The target was chicken prolyl 3-hydroxylase 1 (P3H1).

Target sequence: SHLVCRTAIDEKQEGRSDNSHEVHVDNCILNAEALVCVKEPPAYTFRDYSAILYLNGDFEGGAFYFTELDAKTQTAEVQPQCGRAVGFSSGSENPHGVKAVTKGQRCAIALWFTL

Starting antibody Fv, numbered sequentially along each chain: VH: QVQLQQSGPRLVRPSQTLSLTCAISGDSVSSNSAAWSWIRQSPSRGLEWLGRTYYRSKWYNDYAVSVKSRITVNPDTSRNQFTLQLNSVTPEDTALYYCTTDYPEYWGFDYWGQGTLVTVSS VL: QSALTQPASVSGSPGQSITISCTGTSSDVGGYNYVSWYQQHPDKAPKVLLYYVSNRPSGVSSRFSGSKSGNTASLTISGLQAEDQADYHCSSYTSSSTYVFGGGTKLTVL

All structures and binding outcomes here are computed predictions, untested by experiment.

The first mutant combined heavy-chain E to Q at position 105 with light-chain S to R at position 26 and S to K at position 54. E105 had formed a salt bridge with target R47, S26 had touched target E33, and S54 had hydrogen-bonded to target R6 and N19. The result was a loss of predicted affinity. R26 paired with target E33, and K54 with target D18 and E22, but the R47 bridge and R6 bond disappeared, and heavy-chain S33 let go of target Y44. The new charge pairs apparently could not cover those losses.

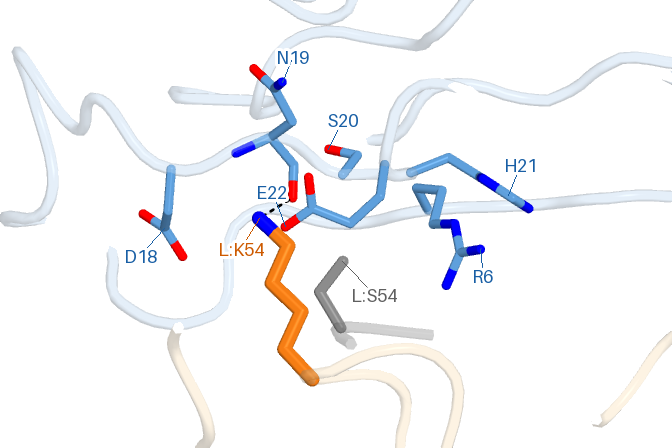
Light-chain S to K at position 54 near target R6, D18, N19 and E22, with the old side chain gray, the new one orange and target residues blue. These views use one predicted model apiece and draw its polar contacts as dashes; the text counts only contacts that most of the models share.

Next came light-chain Y to E at position 52 and Y to W at position 99. Y52 had rested against target H21 and H24, while Y99 had no steady contact. Relative to the working design, still the starting antibody, the modelled interaction was neither stronger nor weaker, and the pair was dropped. E52 only grazed the target and W99 found no partner, suggesting that the ring at 52 was dispensable.

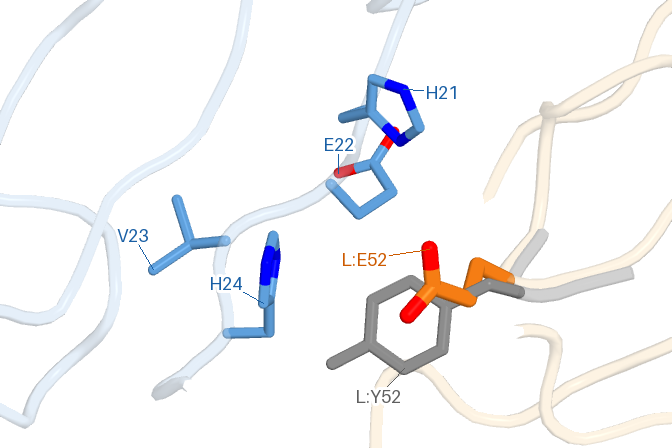
Light-chain Y to E at position 52 beside target H21, E22 and H24.

Light-chain Y to E at position 52 returned with four heavy-chain substitutions: T to A at position 100, T to R at 101, G to A at 108 and Y to I at 111. None of these four CDR-H3 residues had steadily touched the target. The combination appeared to improve predicted binding and became the working design. E52 lay against target E22 instead of the histidines, and the new heavy-chain residues still made no lasting contact. The contacts do not explain the gain, though an effect on loop shape is possible.

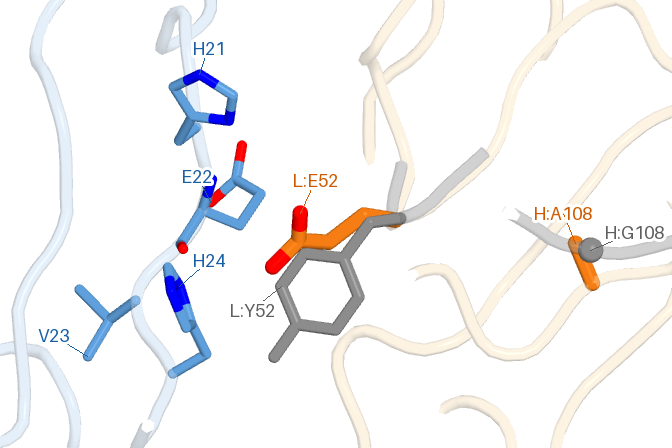
Light-chain Y to E at position 52 and heavy-chain G to A at position 108, with target H21 through H24.

The next mutant changed light-chain R to E at position 56, S to Y at 96 and S to R at 97. R56 had sat near the similarly charged target R16 and R6, S96 had no regular partner, and S97 had hydrogen-bonded to target E40. For this mutant, computed binding probably stayed unchanged, and it was set aside. E56 formed a salt bridge with target R16, as did R97 with target E40. However, light-chain E52 and S54 lost contact with target E22, which may have offset the benefit.

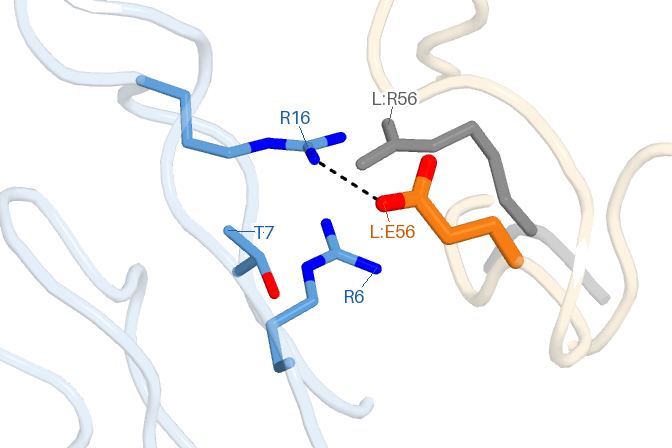
Light-chain R to E at position 56 near target R6, T7 and R16.

Light-chain R to E at position 56 was then joined by N to Y at 55 and S to K at 97 in the same chain. N55 had hydrogen-bonded to target H21, and S97 to target E40. Predicted affinity came out level, so the working design stood. Y55 leaned on target V4 and H21, E56 paired with target R6 and R16, and K97 paired with target E40. The same contacts with target E22 were lost again, perhaps cancelling these additions.

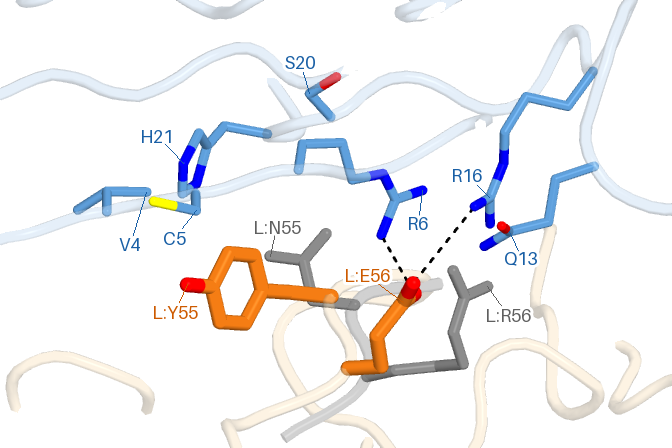
Light-chain N to Y at position 55 and R to E at position 56, with target V4, R6, R16 and H21.

Heavy-chain E to W at position 105 was tested alone. The glutamate had held target Y44 through packing and a backbone hydrogen bond, and target R47 through charge. Relative to the working design, the substitution weakened the predicted interaction and was discarded. Tryptophan kept the Y44 contacts and spread across target H2, R47 and W112, but could not form the salt bridge. Heavy-chain R56 also came away from target P41 and P42. A negative charge seemed more valuable here than extra surface.

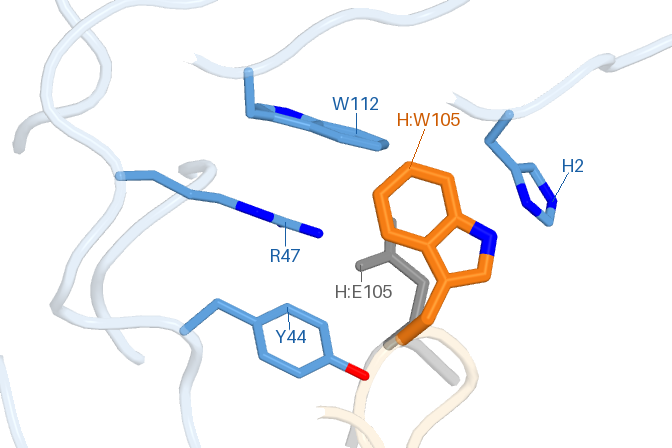
Heavy-chain E to W at position 105 among target H2, Y44, R47 and W112.

Another mutant carried heavy-chain Y to F at position 106, plus light-chain S to T at 54 and S to K at 97. Y106 had brushed target H2, S54 had hydrogen-bonded to target N19 and E22, and S97 to target E40. The set appeared to impair modelled binding slightly and was not kept. F106 had no steady contact, K97 bridged to E40, and T54 retained the N19 bond but merely pressed against E22. Losing that hydrogen bond may have mattered, though no substitution was isolated.

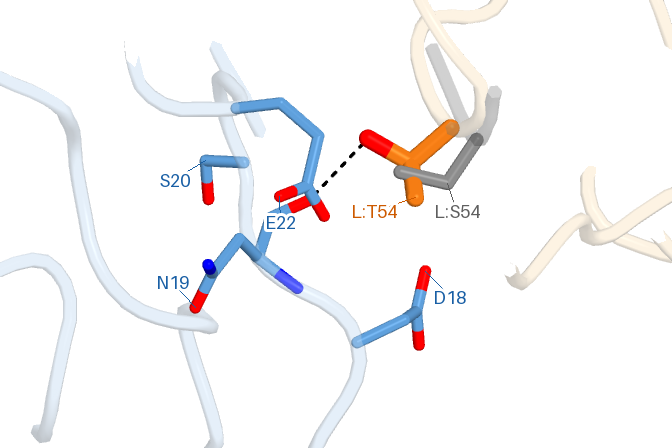
Light-chain S to T at position 54 beside target D18, N19 and E22.

Light-chain G to S at position 31 was paired with light-chain S to K at 97. G31 had shared a backbone hydrogen bond with target A32, while S97 had bonded to target E40. For this pair, predicted binding probably held steady, and neither was adopted. S31 kept the backbone bond and added a hydrogen bond to target N31, and K97 again paired with E40. Light-chain S54 lost its bond to target N19, so the trade may have been even.

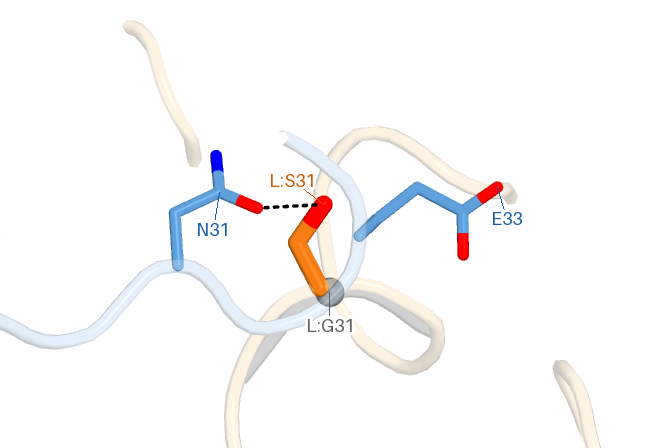
Light-chain G to S at position 31 near target N31 and E33.

Then came heavy-chain S to Y at position 33 and light-chain N to Y at position 55. S33 had made a backbone hydrogen bond to target Y44, and N55 had bonded to target H21. The pair gave a slight gain in predicted affinity and entered the working design. Y33 preserved the backbone bond while settling against target Y44 and F46, and Y55 rested on H21. Light-chain S62 also gained a hydrogen bond to target Q13. Contact between aromatic rings plausibly helped.

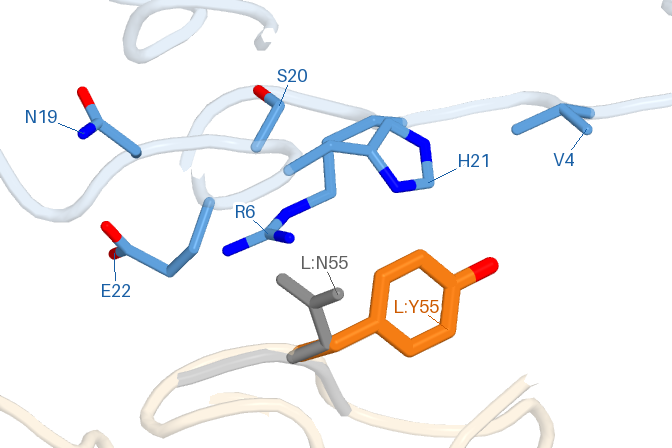
Light-chain N to Y at position 55 with target V4, R6 and H21.

Heavy-chain Y to D at position 33 then replaced the ring that lay against target Y44 and F46. Compared with the working design, this made the computed interaction weaker, so tyrosine stayed. Aspartate kept only the backbone bond, and heavy-chain R56 lost its hold on target P41 and P42. A small, charged side chain was probably a poor match for this aromatic patch.

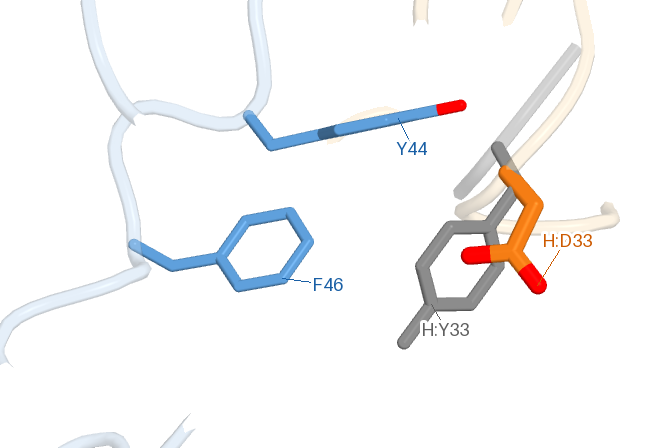
Heavy-chain Y to D at position 33 beside target Y44 and F46.

The following mutant combined heavy-chain A to Y at position 34 and Y to W at 103 with light-chain S to K at 97. Y103 had skimmed target Y44, while A34 and, by now, S97 had no stable contact. These substitutions appeared to have no effect on predicted binding and were left behind. Y34 made no steady contact and W103 still only skimmed Y44. K97 engaged target E40 and the backbone of target P41, but charge pairs can yield little when both partners must shed water.

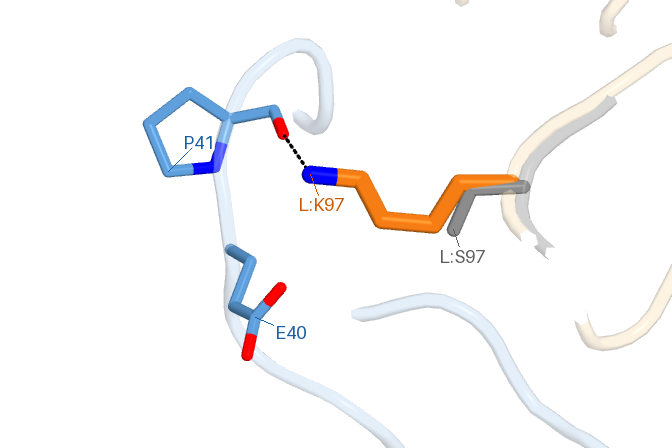
Light-chain S to K at position 97 near target E40 and P41.

Heavy-chain A to Y at position 34 was also tried with light-chain R to E at position 56. A34 had no target partner, and R56 still faced target R6 and R16. For this mutant, modelled binding probably improved slightly, and both substitutions were carried forward. E56 formed a salt bridge with R16, while Y34 stayed out of steady contact. Elsewhere, heavy-chain E105 reached target W112 and light-chain Y55 reached target V4. Turning repulsion into attraction is a plausible reason, but both substitutions had appeared in neutral mutants, so neither earns the credit alone.

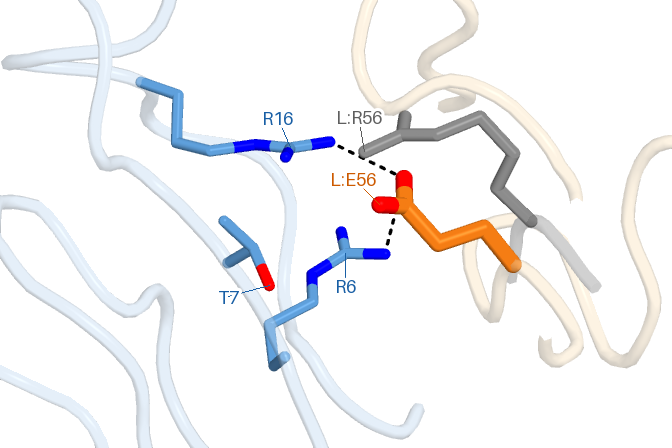
Light-chain R to E at position 56 alongside target R6, T7 and R16.

Heavy-chain E to F at position 105 came next, with light-chain V to K at position 53. E105 had contacted target Y44, R47 and W112, and V53 had touched target E22. Predicted affinity fell steeply, and the mutant was rejected. The antibody adopted a different pose, with F105 against target H24 and K53 against target E33. Losing the R47 bridge may have helped unseat it, although the lysine could also have contributed.

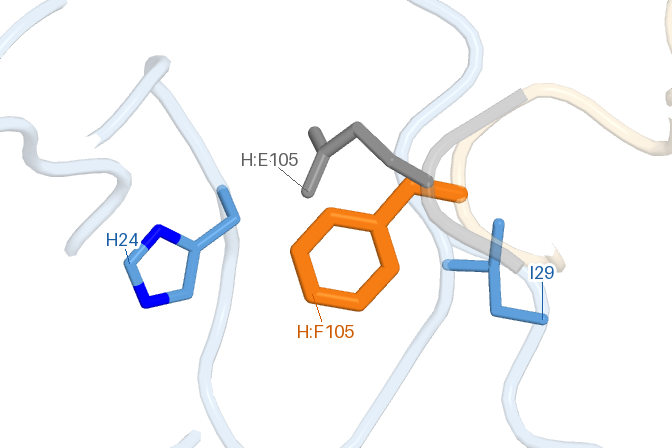
Heavy-chain E to F at position 105 with target H24 and I29, the previous antibody superimposed on the mutant's pose.

Light-chain E to I at position 52 replaced a glutamate that by then hydrogen-bonded to target H24. Relative to the working design, the predicted interaction was no stronger or weaker, so glutamate remained. Isoleucine nestled against target H21 and E22 instead, suggesting that this site accepted either polar or nonpolar contact.

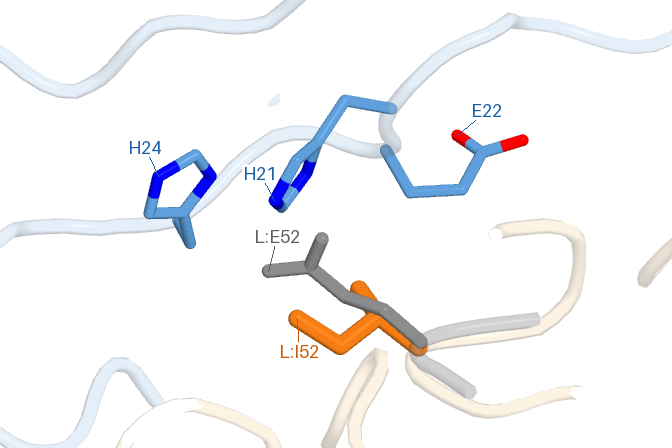
Light-chain E to I at position 52 beside target H21, E22 and H24.

The best design overall therefore carried heavy-chain Y33, Y34, A100, R101, A108 and I111, with light-chain E52, Y55 and E56. Its predicted binding was far better than the starting antibody's, with moderate confidence in the modelled interface.

Final sequence: VH: QVQLQQSGPRLVRPSQTLSLTCAISGDSVSSNYYAWSWIRQSPSRGLEWLGRTYYRSKWYNDYAVSVKSRITVNPDTSRNQFTLQLNSVTPEDTALYYCARDYPEYWAFDIWGQGTLVTVSS VL: QSALTQPASVSGSPGQSITISCTGTSSDVGGYNYVSWYQQHPDKAPKVLLYEVSYEPSGVSSRFSGSKSGNTASLTISGLQAEDQADYHCSSYTSSSTYVFGGGTKLTVL

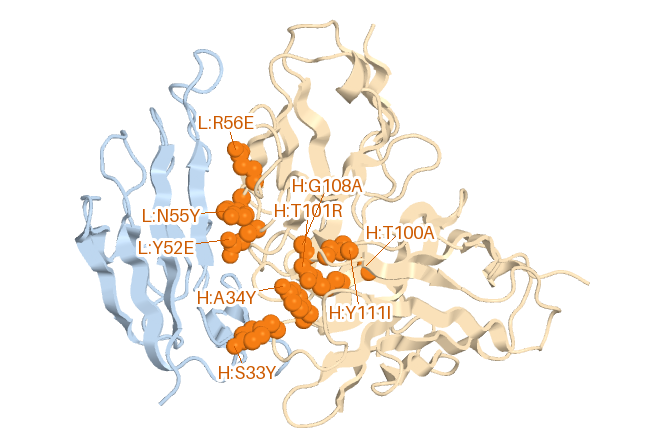
The whole final complex, with the target pale blue, the antibody pale orange and side chains that differ from the start as orange spheres.

For this target, the predictions favor a heavy chain that grips the stretch from target P41 to R47. That means glutamate at position 105 opposite R47, an aromatic ring at 33 against Y44 and F46, and heavy-chain R52, Y54, R56, Y60, P104 and W107 around the target prolines. They also favor keeping the four CDR-H3 substitutions, whose individual roles remain unknown.

In the light chain, the favored arrangement has tyrosines 32, 34 and 93 around target I29 and a small serine at 54 bonding to the backbone of target N19. More tentatively, it has tyrosine at 55 against target V4 and H21, and glutamate at 56 facing target R16. Light-chain position 52 looks tolerant, while mutants with a positive charge at light-chain 97 showed no benefit. The predictions argue against removing the charge at heavy-chain 105, placing aspartate at heavy-chain 33 and, less certainly, enlarging light-chain 54.